# Designing a minibinder against ApaG

Target, protein ApaG: MDVSQPRIQIQVHTKYVEEQSNPELARYIFAYIITIKNHSSESVQLLSRRWLITDANGKQISVEGDGVVGQQPFIDAGDEYTYSSGTALDTPVGVMQGQYIMHDAQGKEFVVEIEPFRLAVPNILN

Starting binder: SLEERALEIFEEVVEEMSEETGDDPLKYFTEESISSIVNSVIEILSEFGDASARQLVQFFVASHLKKYGYDELFKLFQ

This is the structural model for those sequences.
């Protein structure tokens, strides 16, 4: 059994930002707050992110770049890192998913999957 | 107050972007749009602190500037 890859847990909180949105112009702004937990015994470093964002019409946008919010944090063993950012959808509902590219304590690259999470305007249950 | 701190964060973010772009992004904001951004982050500032609020202000500022030709800036903070 290969247990050399670090165990990383991703937790996501989302929030619709009404004040920055304009539904008449099909603009729906969402904030997300992500906590990255390092459950391994060694430090890891976050290097880059890849996002796939899908709206309710099936339109997809890909985003990738170095770091998150301009940072490439080291996350010590047993520690966590929280950051916040956002995205815009053309529809009141959509899905975000992706990957973090990280380095383990030896500098070896590994990928952490970010399971799909929903972005939705509250009370969209008609 | 949380409102004063959020406004300080907005001002810091705009100043940083001005230095990076060589432009004055504050000219694209009104008192109303600034107040809207400040109000948008108060809950996050209270619950998650200055760092998360600053990151969201960066995103909101970049999102606002997108319609003024700052598409690359918006992608950076997404």
């Amino acid at each position: 059994m290969d247990v050399s890859q670090p165990r990383i847990q991703i937790q996501v909180h989302t929030k619709y930002v009404e004040e920055q949105s304009n539904p008449e112009l099909a603009r729906y702004i969402f904030a997300y707050i992500i906590t990255i937990k390092n459950h391994s015994s060694e430090s890891v470093q976050l290097l880059s992110r890849r996002w796939l964002i899908t709206d309710a019409n099936g339109k997809q946008i890909s985003v990738e770049g170095d770091g998150v919010v301009g940072q490439q944090p080291f996350i010590d063993a047993g520690d966590e890192y929280t950051y916040s950012s956002g995205t815009a959808l053309d529809t009141p509902v959509g899905v975000m998913q992706g990957q973090y590219i990280m380095h383990d304590a030896q500098g070896k690259e590994f990928v952490v999957e970010i399971e799909p999470f929903r972005l939705a305007v509250p009370n969209i249950l008609n | 107050s949380l409102e004063e701190r959020a406004l300080e964060i907005f001002e810091e973010v705009v100043e940083e972007m001005s230095e990076e772009t060589g432009d004055d992004p504050l000219k694209y904001f009104t008192e109303e749009s600034i107040s809207s951004i400040v109000n948008s982050v108060i809950e996050i500032l209270s619950e998650f602190g200055d760092a998360s609020a600053r990151q969201l202000v960066q995103f909101f500022v970049a999102s606002h500037l997108k319609k003024y030709g700052y598409d690359e800036l918006f992608k950076l903070f997404q």

All structures and binding changes here come from computer predictions of each variant's interface, not from measurements.

## Round 1: F74Y, L76R

Problem: In binder helix 4, F74 has no steady target contact, while L76's backbone hydrogen-bonds to target R49. What do tyrosine and arginine do here?

Solution: The modelled interface improves, making this the running best. R76 keeps the bond and meets target G70, while Y74 grazes target T87 and A88. Either added contact could be responsible.

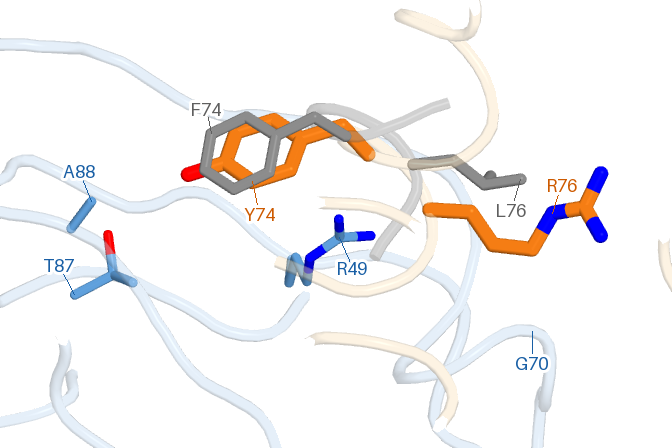
L76R and F74Y (old gray, new orange) with target R49, G70, T87 and A88 (blue). In every panel, a dashed line is a polar contact in that particular model; a bond that most other predictions lack is treated as absent in the text.

## Round 2: E43K, F59L, S63N

Problem: Helix 2's E43 salt-bridges target K15. In helix 3, F59 covers target G86 and T87, and S63 hydrogen-bonds to target R27. How does replacing all three fare?

Solution: The modelled interface deteriorates, so the running best stands. K43 and N63 lack steady contacts, and L59 reaches only target G86. Charge repulsion and reduced packing may both contribute.

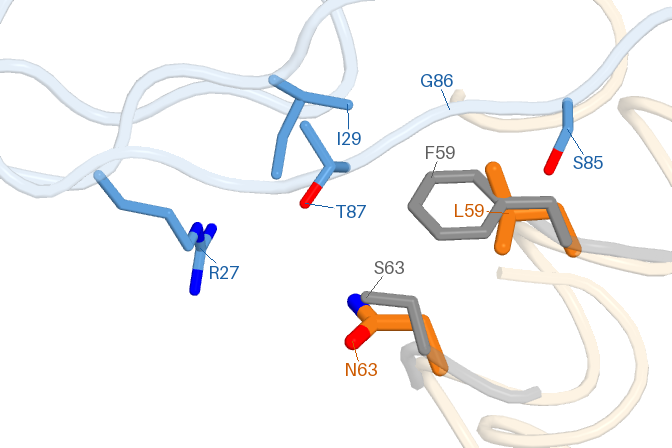
F59L and S63N with target R27, G86 and T87.

## Round 3: E11R, S52N, Y74L

Problem: Helix 1's E11 lacks steady contacts, loop residue S52 hydrogen-bonds to target S84, and Y74 grazes target T87 and A88. What follows their substitution?

Solution: The modelled interface deteriorates, and none is kept. N52 adds contacts with target Y83 and S84, but L74 disengages and binder F48 loses target H13, perhaps outweighing that gain.

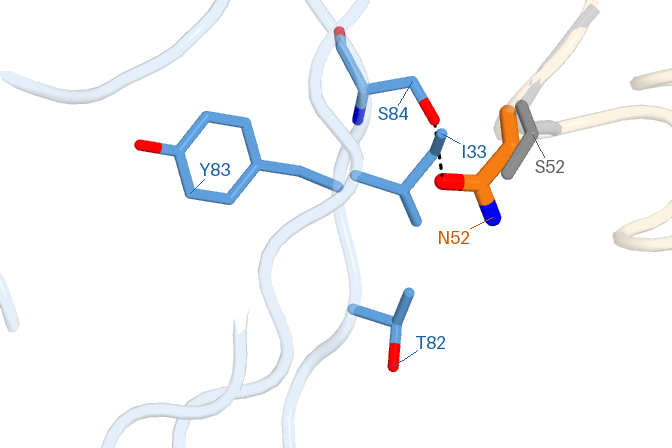
S52N with target Y83 and S84.

## Round 4: Y74W, F77W

Problem: Y74 brushes target T87 and A88; nearby F77 touches target V69 and bonds through its backbone to target S85. What do larger rings bring?

Solution: They are dropped, as the modelled interface deteriorates. W74 rests on target A88 and W77 preserves the old contacts, but binder R76 loses target G70. The bulk may displace helix 4.

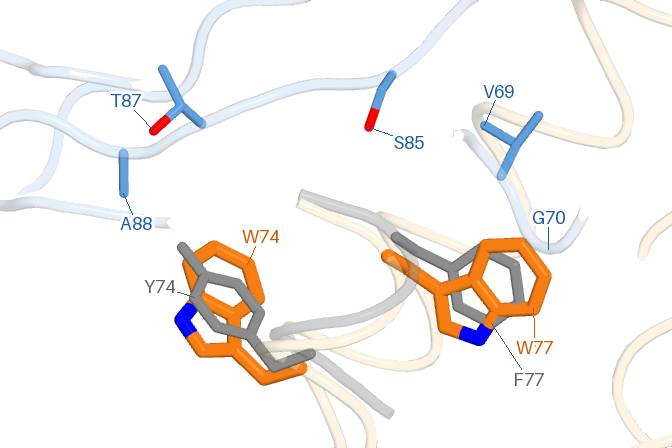
F77W and Y74W with target V69, S85 and A88.

## Round 5: N39R, Q55N, K75R

Problem: Helix 2's N39 grazes target E19, helix 3's Q55 contacts target V69, Y83 and S84, and K75's backbone bonds to target R49. How do the replacements compare?

Solution: The modelled interface improves, and all three carry forward. R39 forms a salt bridge with target E19, a plausible but unisolated cause. N55 gives up target Y83, and R75 retains the backbone bond.

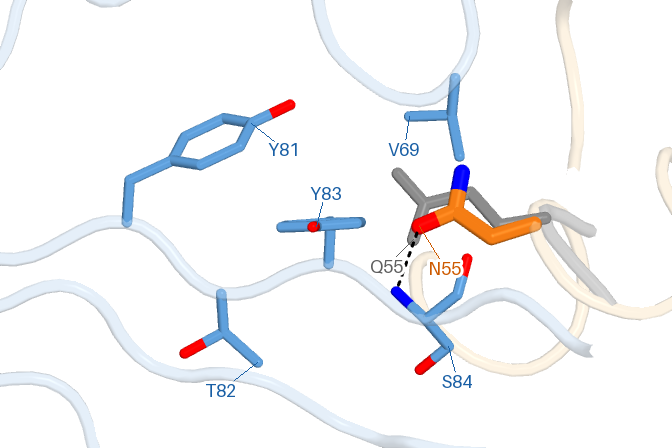
Q55N with target V69, Y83 and S84.

## Round 6: N55P, F59R

Problem: N55 hydrogen-bonds to target S84's backbone, and F59 lies against target G86 and T87. What happens with proline and arginine in helix 3?

Solution: The modelled interface deteriorates sharply; both are discarded. P55 loses the hydrogen bond, and R59 bonds to target G86's backbone but loses T87. Proline may distort the helix, while arginine probably replaces aromatic packing poorly.

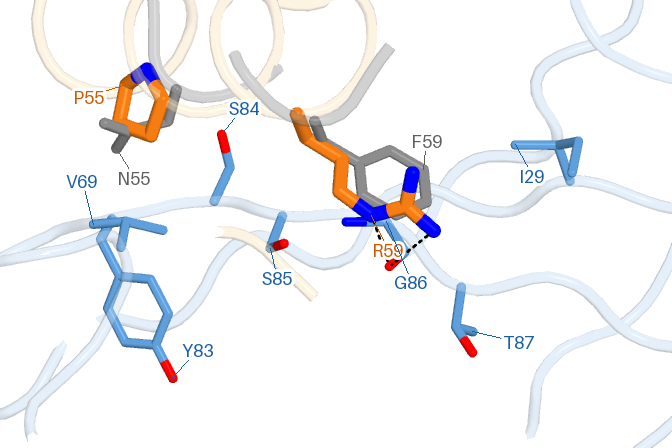
F59R and N55P with target S84, G86 and T87.

## Round 7: I44K, F59L, R76T

Problem: Helix 2's I44 touches target K15 and I33, F59 covers target G86 and T87, and R76 meets target G70. What does this trio of substitutions do?

Solution: The running best stays, because the modelled interface deteriorates. The binder shifts: K44 moves to target S84, L59 keeps its partners, and T76's backbone bonds to target R49. Repulsion between K44 and target K15 could explain the movement.

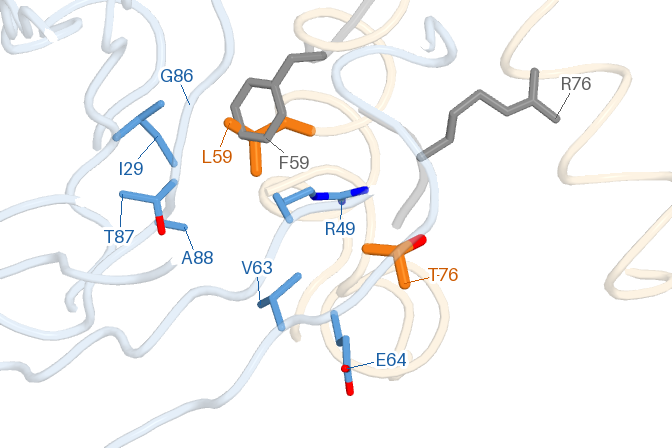
F59L and R76T with target R49, G86 and T87.

## Round 8: E43W, F48W

Problem: E43 pairs with target K15, and loop residue F48 touches target H13 and I33. How do two tryptophans fare?

Solution: The modelled interface holds about level, and neither is adopted. W48 spreads across target T14, K15, A31, Y32 and I33, while W43 touches target K15 without a salt bridge. Gains and losses may cancel.

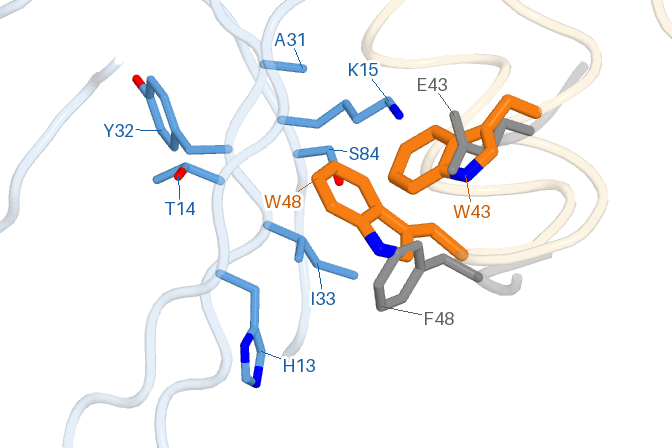
F48W and E43W with target H13, K15 and I33.

## Round 9: E8S, G49P, S63L

Problem: Helix 1's E8 and the loop's G49 lack steady contacts; S63 hydrogen-bonds to target R27. What results from changing them?

Solution: A new running best emerges as the modelled interface improves. L63 trades the hydrogen bond for packing against target I29, while S8 and P49 remain unengaged. Hydrophobic contact or a stiffer loop may help, even though binder E43 loses its salt bridge.

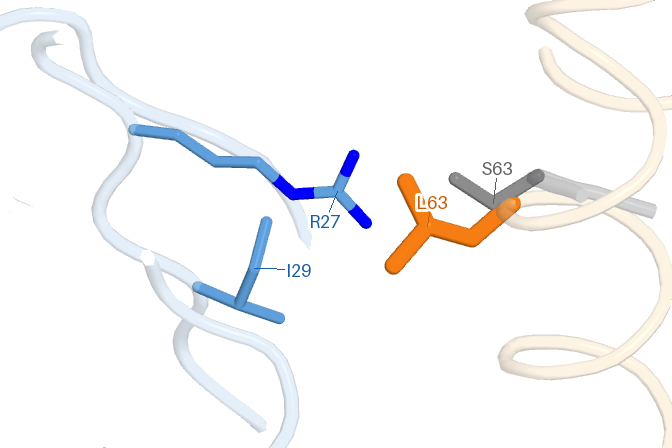
S63L with target R27 and I29.

## Round 10: R39N, N55Q

Problem: R39 salt-bridges target E19, and N55 contacts target V69 and S84. What if both revert?

Solution: Little changes in the modelled interface, so R39 and N55 stay. The bridge disappears while Q55 regains target Y83, suggesting that the bridge is dispensable or compensated.

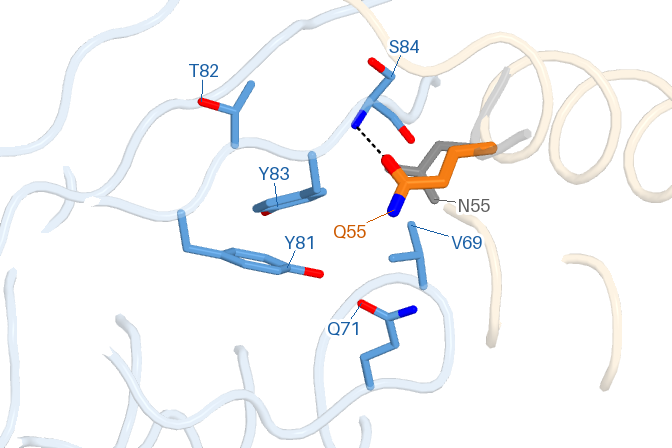
N55Q with target V69, Y83 and S84.

## Round 11: S52H, N55H, Q58Y

Problem: S52 and N55 hydrogen-bond to target S84, and helix 3's Q58 skims target V69. What do three rings do?

Solution: The modelled interface is essentially unchanged; none is retained. Both bonds survive, H55 adds target Y83, and Y58 finds no steady partner. These positions appear tolerant.

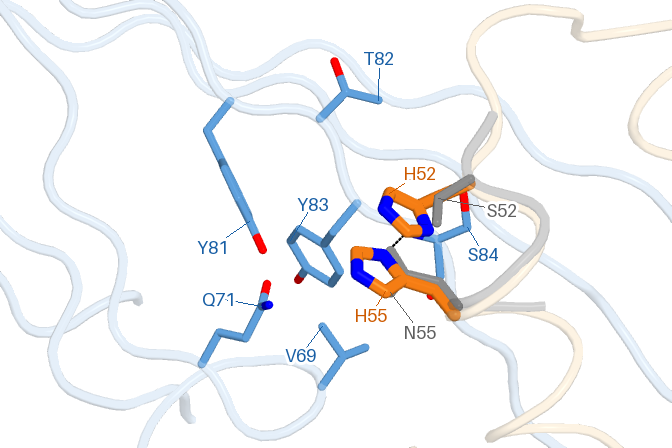
N55H and S52H with target V69, Y83 and S84.

## Round 12: M17F, S52N

Problem: Helix 1's M17 has no steady contact, and S52's backbone bonds to target S84. Does replacing them matter?

Solution: The modelled interface hardly changes, leaving the running best in place. F17 stays unengaged and N52 keeps the bond, presumably because it needs no particular side chain.

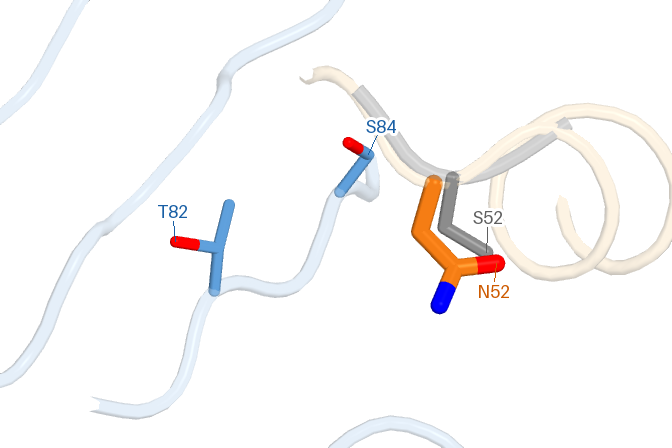
S52N with target T82 and S84.

## Round 13: A51G, F77Y

Problem: Loop residue A51 touches target I33, and F77 contacts target V69 and S85. What comes of removing a methyl and adding a hydroxyl?

Solution: With the modelled interface about the same, neither carries forward. G51 only brushes target I33 and S84, and Y77 repeats phenylalanine's contacts, so both groups seem unimportant.

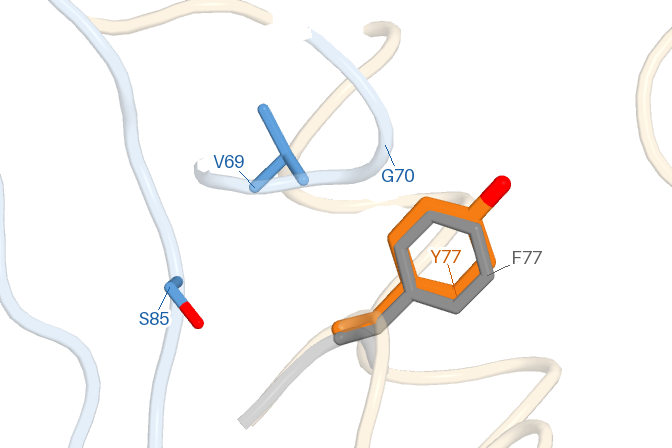
F77Y with target V69 and S85.

## Round 14: I44T, F59N

Problem: I44 touches target K15, and F59 now spans target I29, S85, G86 and T87. How do smaller, polar residues compare?

Solution: The modelled interface deteriorates, and both are dropped. T44 keeps its contact; N59 bonds to target G86's backbone but loses I29 and T87. Lost aromatic packing is a likely cause.

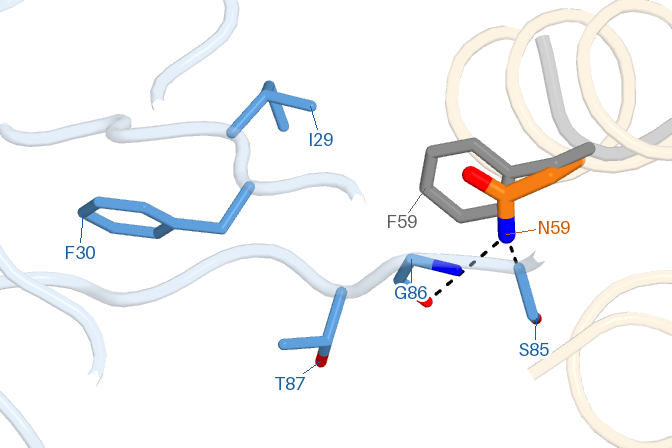
F59N with target I29, G86 and T87.

## Round 15: R39H, F77Y

Problem: R39 pairs with target E19, and F77 meets target V69 and S85. What do histidine and tyrosine change?

Solution: The modelled interface stays roughly level, and the running best remains. Y77 preserves the contacts, while H39 merely grazes target E19, again suggesting an optional salt bridge.

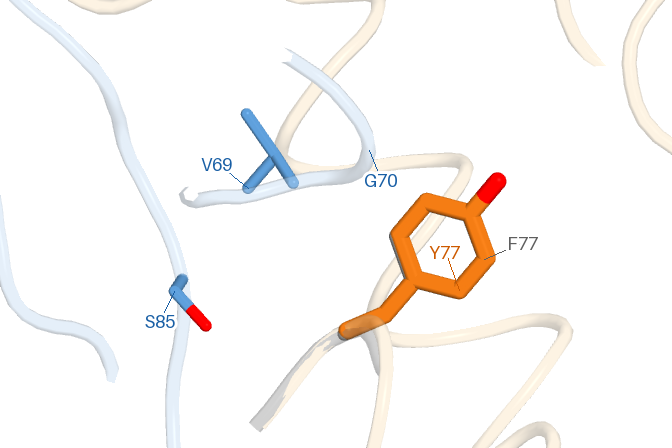
F77Y with target V69, G70 and S85.

## Round 16: S36R, I44W, Q58V

Problem: Helix 2's S36 hydrogen-bonds to target E19 and Q20, I44 touches target K15, and Q58 skims target V69. How do these substitutions fare?

Solution: The modelled interface deteriorates greatly; none is kept. W44 adds target A31, I33 and S84, but R36 loses serine's hydrogen bonds, binder S40 loses its bond to target Q20, and V58 disengages. Bulk may pry helix 2 from its polar partners.

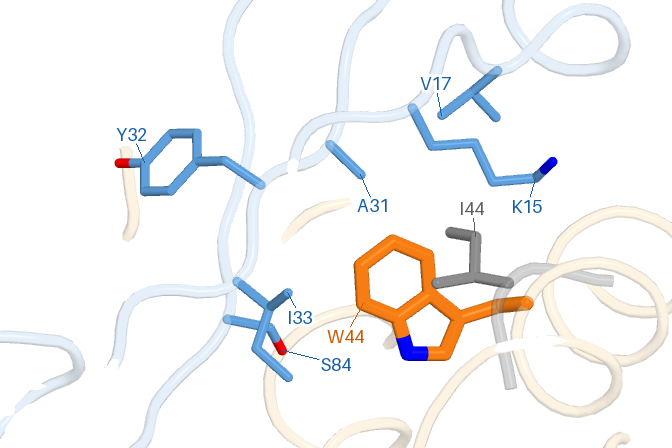
I44W with target K15, A31, I33 and S84.

## The resulting design

The overall best comes from round 9 and carries E8S, N39R, G49P, Q55N, S63L, F74Y, K75R and L76R. Its modelled interface is confidently predicted and improves greatly on the start.

Final binder: SLEERALSIFEEVVEEMSEETGDDPLKYFTEESISSIVRSVIEILSEFPDASARNLVQFFVALHLKKYGYDELYRRFQ

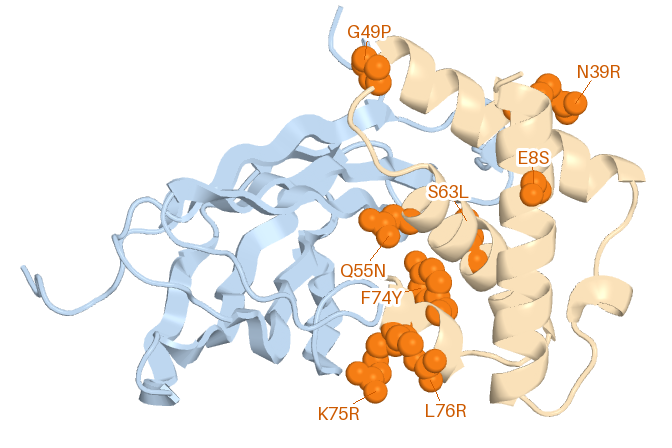
The final complex, with the target pale blue, the binder pale orange and substituted side chains as orange spheres.

## What ApaG wants from a binder

The predictions favor small hydrogen-bonding residues at binder positions 36 and 40, facing target Q20, alongside hydrophobic packing: F48 on target H13 and I33, F59 across target I29 and S85 to T87, F60 on target V17, and L63 on target I29. At the binder's end, Y74 bonds to target A88, and the backbone engages target R49 and S85.

Binder positions 39, 52, 55 and 77 accept some variety. Every variant replacing F59 or I44 fares worse, though always alongside other substitutions. With the same caveat, the predictions disfavor arginine at 36, proline at 55, and leucine or tryptophan at 74.